Nanobody designs against a quercetin 2,3-dioxygenase cupin domain protein

The target was an Actinomycetes quercetin 2,3-dioxygenase C-terminal cupin domain-containing protein, or one domain of it: MPDEAGITPGYEQLEIDHELLAGGLVPVASGMPDYADHSAIRIKNKYAAMHVARLQPGQAPITLPDAPFLHVFVARGEASMEGVGILAEGDAVRLSGGGGQQMTTGAGAEIIVWEMHATIAG

The starting binder was a 126-residue nanobody: QVQLVESGGGSVQAGGSLRLSCAASGNTSRLRSRGWFRQAPGKEREGVAALIAFADFTYYADSVKGRFTVSLDNAKNTVYLQMNSLKPEDTALYYCAASESIFGLLDGNIDEYTYWGQGTQVTVSA

Predicted complex (target, then binder):
């Protein structure tokens, strides 16, 4: 892992720009070991990750992460979620036993997705 | 339709603190990202700190982590940058910026910001 701040942000920005142009989910904050080598900012919660996506009209649907709990927020524009319907700007959906749901957009959207893997029994 | 006005700049000796403010006015309800940038003479403008209000998510450049804190007062529509343990290398013209996109938080993503303040000078002497 590079120690130089200027070098690290430059490489991470290029990777993020490529993913964002493709309309995919990009993890931007996590404490999960699965994202330890990713460009995501490290947080204390070892069971959570925050993803963002810029959905483009006409792109292939994105698929939500497989997680026991998902929280999806439409920050800008509007999107359609399989099994839920149209989500307008400012709408949020909380899913239990989630994963695999597809999302699309007709006119463009920006979304935030939290995945959480904490078990209540643990 | 959004105006941003910075204040709080000035001169301080190394080790000191300053707090910058950025008041937003106009149609601010669609703003998603708020950030601070800085530009030293002869250098490119660089991101310093940013936030996405809805996600309670903040980003800091490595050079300022642990020393600077960005925050938002929604009631006053004002973003703050608390700068502690200032170094001469922090000397720059500091700009606040805002975006209707959540993607304004990323370093090097200056093009996502459509609204800019006039800048406030911070000078840190040895």
């Amino acid at each position: 892992m590079p120690d130089e701040a200027g070098i690290t942000p430059g490489y991470e920005q290029l990777e993020i720009d490529h993913e964002l142009l493709a309309g995919g989910l990009v993890p931007v904050a996590s404490g999960m070991p699965d994202y330890a080598d990713h460009s995501a900012i490290r947080i204390k919660n070892k069971y959570a990750a925050m993803h963002v996506a810029r959905l483009q009209p006409g792109q292939a649907p994105i698929t939500l992460p497989d997680a026991p709990f998902l929280h999806v927020f439409v920050a800008r524009g509007e999107a359609s979620m399989e099994g839920v319907g149209i989500l307008a700007e400012g709408d949020a959906v909380r899913l239990s036993g989630g994963g695999g749901q597809q999302m699309t957009t007709g006119a463009g959207a920006e979304i935030i997705v939290w995945e959480m893997h904490a078990t209540i029994a643990g | 339709q959004v105006q941003l006005v910075e204040s709080g700049g000035g001169s301080v000796q190394a080790g000191g603190s300053l707090r910058l403010s950025c008041a937003a006015s106009g149609n601010t309800s669609r703003l998603r990202s708020r950030g601070w940038f800085r530009q030293a003479p002869g250098k490119e403008r660089e991101g310093v700190a940013a936030l996405i209000a809805f996600a309670d998510f903040t980003y800091y450049a490595d050079s300022v982590k642990g020393r600077f804190t960005v925050s938002l007062d929604n009631a006053k529509n004002t973003v703050y940058l608390q700068m502690n343990s200032l170094k001469p290398e922090d000397t720059a013209l500091y700009y606040c910026a805002a975006s209707e996109s959540i993607f304004g938080l990323l370093d090097g993503n200056i093009d996502e910001y459509t609204y800019w303040g006039q800048g406030t000078q911070v000078t840190v002497s040895a």

The site lay mostly on strands, where hydrophobic target residues such as V28, M50, V52, F73 and I112 were joined by the charged R54, R76, E89 and E110. At the start, the binder's R30 and R32 in CDR1 paired with target E89, and its F54 and F57 in CDR2 covered hydrophobic surface. In CDR3, S101, I102 and F103 sat around target V52, R54 and E110. Numbering is sequential along each chain and follows no antibody scheme.

All structures were predicted, and the binding outcomes were computed from them rather than measured. Each design was made from the best one so far, the incumbent, and compared with it.

Design 1. L105I in CDR3 left predicted binding about the same. Neither side chain had a steady contact with the target. As the pose shifted, binder F54 reached target A75 and the backbone of binder E100 hydrogen-bonded to target R76, but the binder lost R30's salt bridge to E89 and A55's packing against M50. These changes may have offset one another. The starting design remained the incumbent.

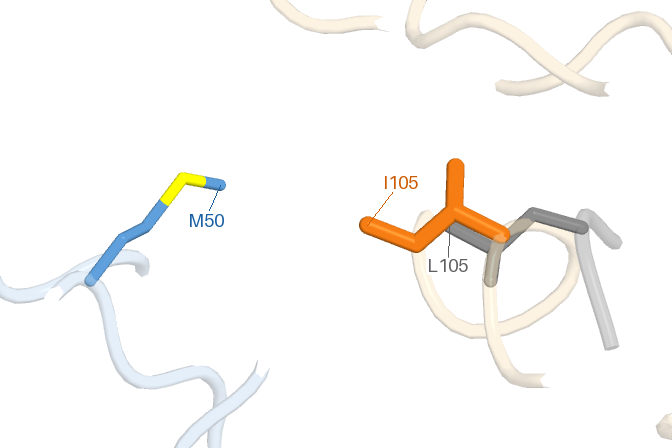
L105I is shown near target M50, with the old side chain in gray, the new one in orange and the target in blue. Here and below, any dashes link polar atoms that lie close in one sampled model; a bond that most other predictions lack is treated as absent in the text.

Design 2. With S33V in CDR1 and F54V in CDR2, the nanobody was predicted to bind more tightly. Position 33 made no consistent target contact before or after, while the smaller V54 still lay against target F73, so that contact did not require a ring. The pose moved, bringing binder L105 onto target V28 and taking binder A55 off target M50. Neither mutation was tried alone, and both were carried forward.

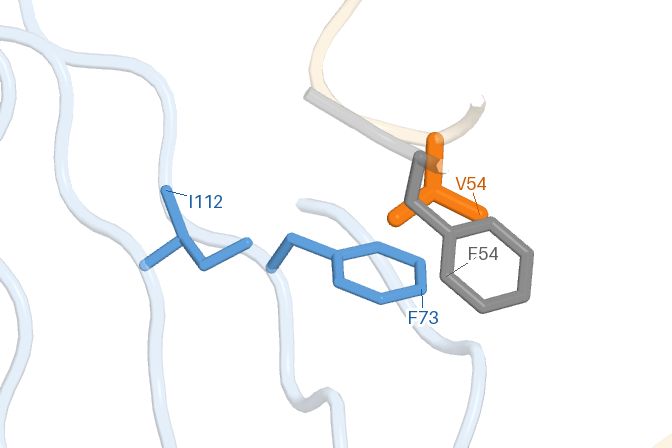
F54V is shown with target F73 and I112.

Design 3. The predicted effect of F103Y in CDR3 was negative. In a shifted pose, tyrosine kept the packing against target L20, V52, A53 and R54 and added a hydrogen bond to the R54 backbone, but lost the contact with E110. The new bond may not have repaid the cost of taking a hydroxyl out of water. F103 was kept.

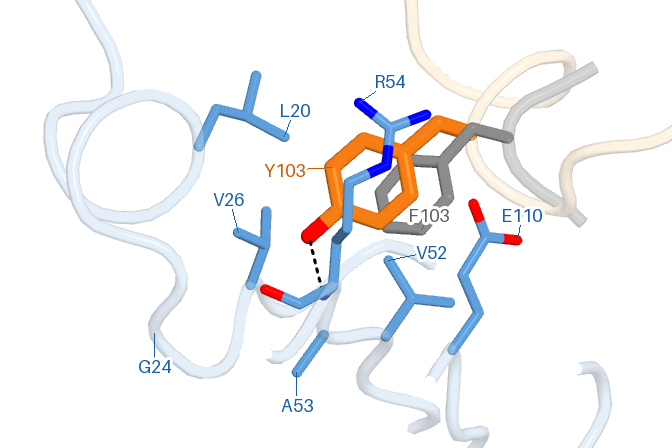
F103Y is shown among target residues including L20, V52, A53, R54 and E110.

Design 4. D107G in CDR3 made little difference to predicted binding. The aspartate had only grazed target P9, and the glycine only grazed Q13 and L14, which suggests a peripheral position. The pose shifted and binder L105 left target V28. The mutation was not retained.

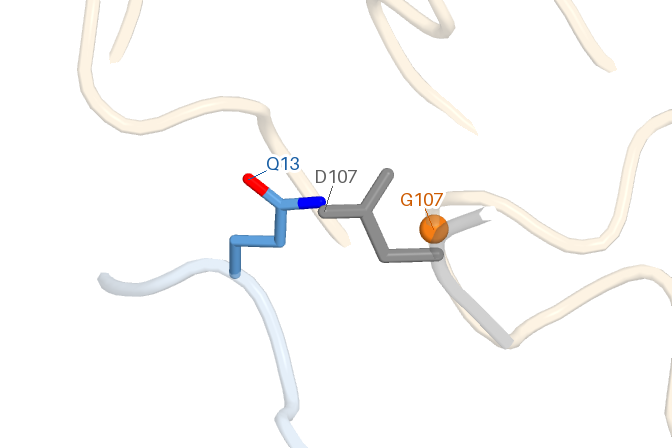
D107G is shown near target Q13, with the old binder laid onto the new pose.

Design 5. The design carrying I102F in CDR3 was predicted to bind far more weakly. Isoleucine had nestled among target V52, A75, E110, I111 and I112, with a backbone hydrogen bond to E110. Phenylalanine kept only V52, A75 and I112. The shifted pose added some packing elsewhere, but broke binder S101's hydrogen bond to target E110 and binder R30's salt bridge to target E89. The ring was probably too bulky for this spot, and I102 stayed.

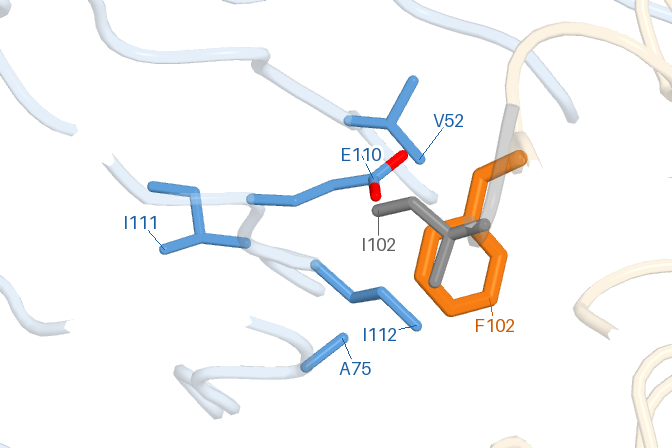
I102F is shown with target V52, A75, E110, I111 and I112.

Design 6. L105I in CDR3, now made alongside V33 and V54, had a positive predicted effect. Both leucine and isoleucine rested on target V28, and a shift in pose brought binder F57 against V28 as well. In the starting design, position 105 had lacked a steady partner, so the shape of its side chain may have mattered only once it touched the target. This design became the incumbent.

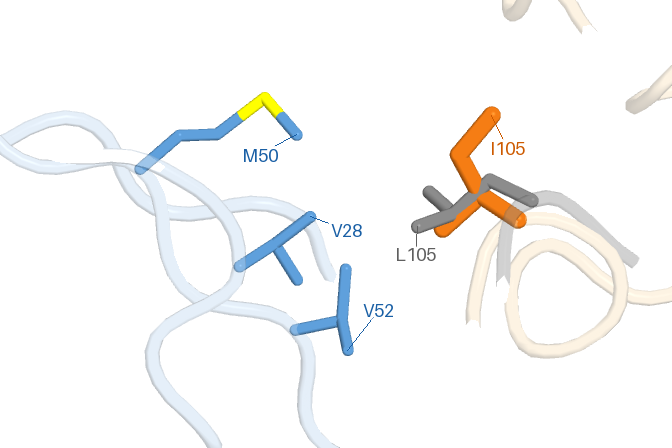
L105I is shown with target V28, M50 and V52.

Design 7. After I52L in CDR2, the nanobody was predicted to bind more tightly. Isoleucine had brushed target I112, and leucine brushed both I112 and M50, while binder R32 gained packing against target R76. Moving the side chain's branch outward may have improved the fit, although such light contacts explain little. L52 was carried forward.

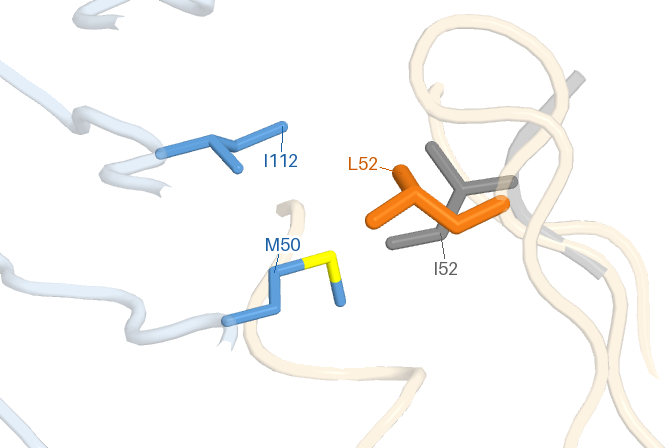
I52L is shown with target M50 and I112, the old binder overlaid on the new pose.

Design 8. S101E and G108A, both in CDR3, had a strongly negative predicted effect. Serine had hydrogen-bonded to target R54 and E110, whereas glutamate found no stable partner and the binder adopted a different pose. Position 108 had no steady contact in either form. A longer, negative side chain beside target E110 is a plausible cause, but G108A could also have altered the loop. Both were discarded.

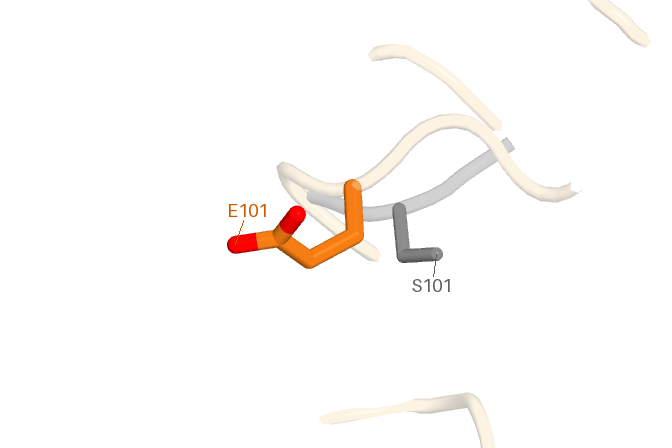
S101E is shown with the old binder laid onto the new pose and no target residue near enough to draw.

Design 9. With R32S in CDR1 and L52W in CDR2, the design was predicted to bind much more weakly. Arginine had formed a salt bridge with target E89, hydrogen-bonded to the A75 backbone and leaned on R76, while serine merely skimmed R76. Tryptophan packed against target M50, V52 and I112, but binder I102 lost its own contact with I112. The missing arginine, crowding by tryptophan, or both could have been responsible. The incumbent stood.

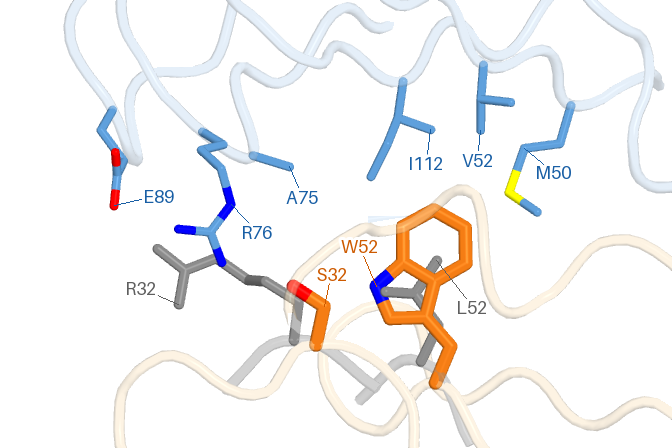
L52W and R32S are shown with target M50, V52, A75, R76, E89 and I112.

Design 10. The predicted effect of V54I with Y59P, both in CDR2, was neutral. Isoleucine kept the contact with target F73 and also reached I112, and proline lay against target I41 as tyrosine had. Both positions seemed tolerant, unless a gain at one hid a loss at the other. Neither mutation was kept.

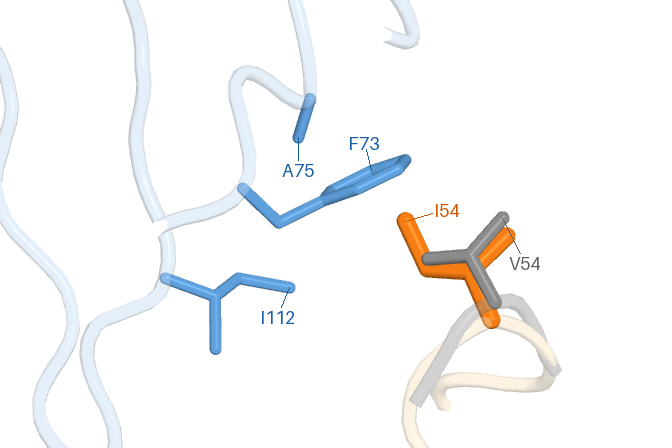
V54I is shown with target F73, A75 and I112.

Design 11. For E100T and S101Y in CDR3, the predicted effect was strongly negative. Threonine hydrogen-bonded to target R76, as the backbone of E100 had. Tyrosine bonded to R76 and packed against R76 and E110, but gave up serine's hydrogen bonds to target R54 and E110. Binder E112 also came close to the like-charged target E110. Losing the serine's bonds may have mattered most, as in design 8, though neither design isolated that loss. The incumbent was unchanged.

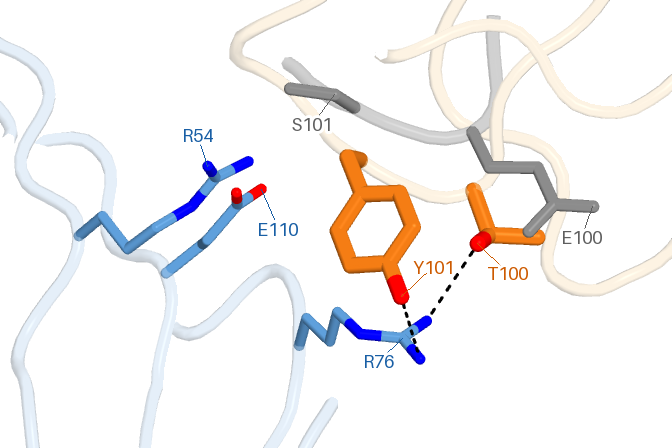
S101Y and E100T are shown with target R54, R76 and E110.

Design 12. Predicted binding was essentially unchanged by L106I in CDR3. Leucine had packed against target V26, V28 and V52, which isoleucine touched only lightly, and binder I102 lost its contact with target I112. The contacts do not explain why looser packing cost so little. L106 stayed in the incumbent.

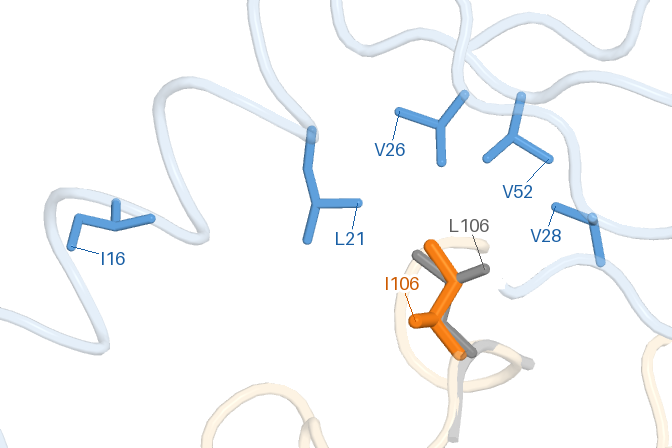
L106I is shown with target I16, L21, V26, V28 and V52.

Design 13. I102D in CDR3 gave a design predicted to bind far more weakly. It could not be placed reliably on the target, so its contacts are unknown. Aspartate would have put a charge where isoleucine met target V52, A75, I111 and I112, and next to the negative E110. Together with design 5, this suggests that the position needs both hydrophobicity and a suitable shape. I102 was retained.

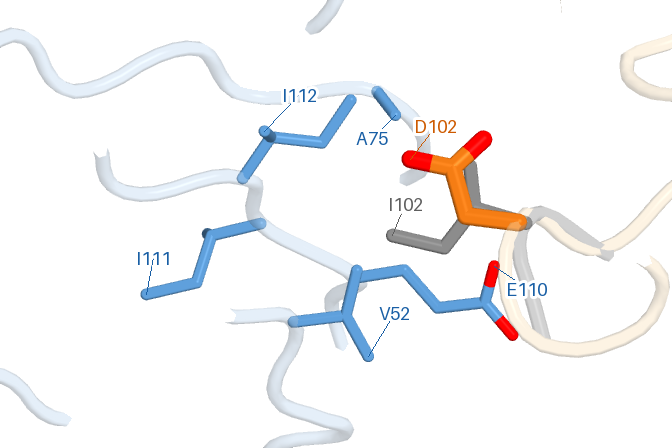
I102D is laid onto the earlier pose, with target V52, A75, E110, I111 and I112.

Design 14. Combining I102D with G108Y in CDR3 had a strongly negative predicted effect. Again no dependable pose emerged. G108 had made no steady target contact, and I102D alone had been enough for a large loss. The tyrosine offered no evident rescue, and both mutations were dropped.

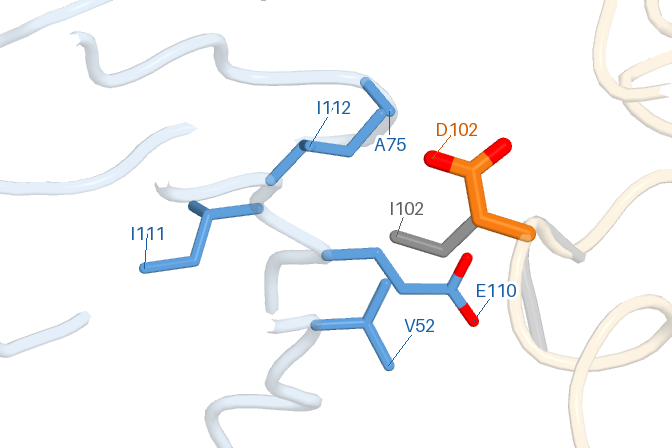
I102D from the double mutant is overlaid on the earlier pose, with target V52, A75, E110, I111 and I112.

Design 15. With F57N in CDR2 and N109R in CDR3, the nanobody was predicted to bind much more weakly. Phenylalanine had covered target V28, A29, I41 and M50, of which asparagine kept only M50. Position 109, previously without a steady partner, gained a salt bridge to target D17 but approached the positive R54. A polar amide on a hydrophobic patch and repulsion between arginines are both possible causes. Neither mutation was adopted.

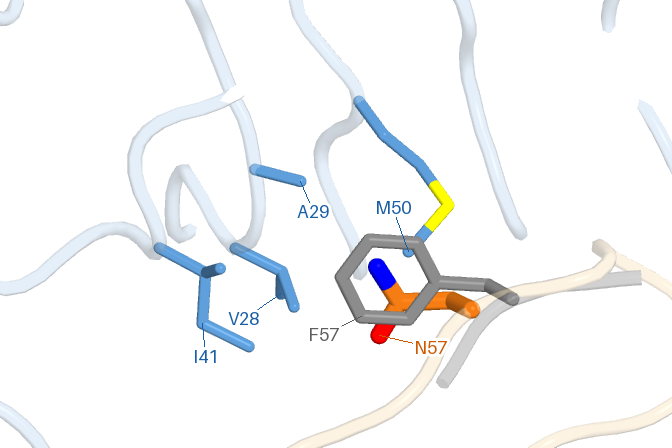
F57N is shown with target V28, A29, I41 and M50.

Design 16. The predicted effect of F103P in CDR3 was strongly negative. The ring had lain across target V52, A53 and R54, and the mutant had no trustworthy pose. Proline removes that broad surface and restricts the backbone, which may also have disturbed the neighbouring binder residues S101 and I102. F103 remained.

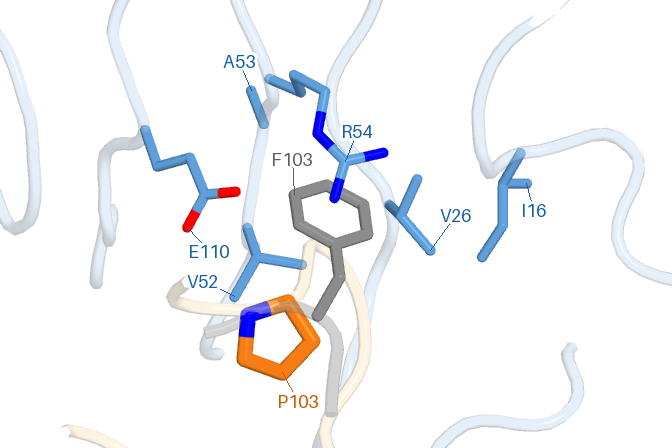
F103P is laid onto the earlier pose, with target I16, V26, V52, A53, R54 and E110.

Design 17. F57V in CDR2 and L106I in CDR3 gave a design predicted to bind more tightly. Valine kept target A29 and M50 but gave up V28 and I41, while I106 kept V28 but not V26 or V52. Binder Y59 also left target I41, so added packing does not explain the gain. L106I alone had been neutral in the same incumbent, which points to F57V, by itself or in concert with I106. Both were carried forward.

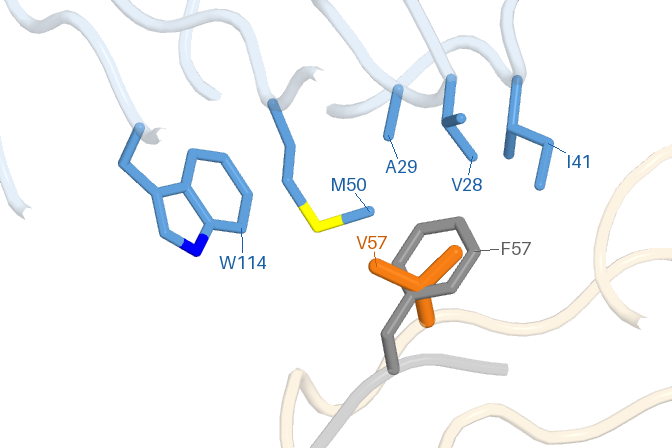
F57V is shown with target V28, A29, I41, M50 and W114.

Design 18. S101D in CDR3 had a negative predicted effect. Aspartate made a salt bridge with target R54 but placed its charge next to E110, whereas serine had hydrogen-bonded to both. Binder I102 also lost its packing against target I111. A neutral hydroxyl, able to donate and accept hydrogen bonds, probably suits these oppositely charged neighbours better. S101 was kept.

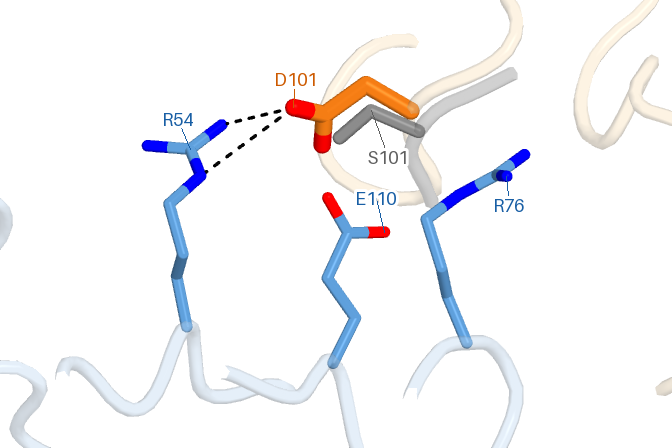
S101D is shown with target R54, R76 and E110.

Design 17 was the best overall, carrying S33V, I52L, F54V, F57V, L105I and L106I. Its interface was modelled with confidence, and it was predicted to bind far more tightly than the start. Its sequence was: QVQLVESGGGSVQAGGSLRLSCAASGNTSRLRVRGWFRQAPGKEREGVAALLAVADVTYYADSVKGRFTVSLDNAKNTVYLQMNSLKPEDTALYYCAASESIFGIIDGNIDEYTYWGQGTQVTVSA

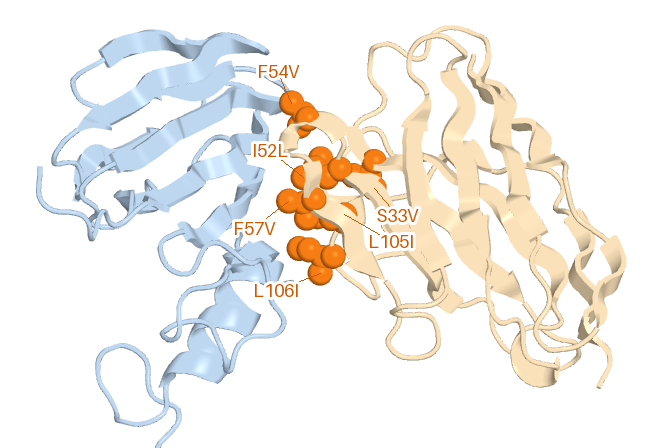
The final complex is shown with the target in pale blue, the binder in pale orange and the side chains that differ from the start as orange spheres.

Against this target, the predictions favored an interface built on binder positions 101 to 103. Position 101 did best with a small, neutral hydroxyl linking target R54 and E110. Position 102 suited a branched aliphatic side chain among target V52, A75 and I112, and position 103 a nonpolar ring over V52, A53 and R54. In the final model, binder R32, E100 and E112 added salt bridges to target E89, R76 and R54 respectively, though none was tested alone.

Around this core, the predictions favored modest aliphatic side chains: leucine at 52, valine at 54 against target F73, valine at 57 against target A29 and M50, and isoleucine at 105 against target V28. They disfavored negative charge at 101 or 102, phenylalanine at 102, and tyrosine or proline at 103. On the less certain evidence of paired mutations, they also argued against bulky aromatics at 52 or 101, a polar residue at 57, and removing R32.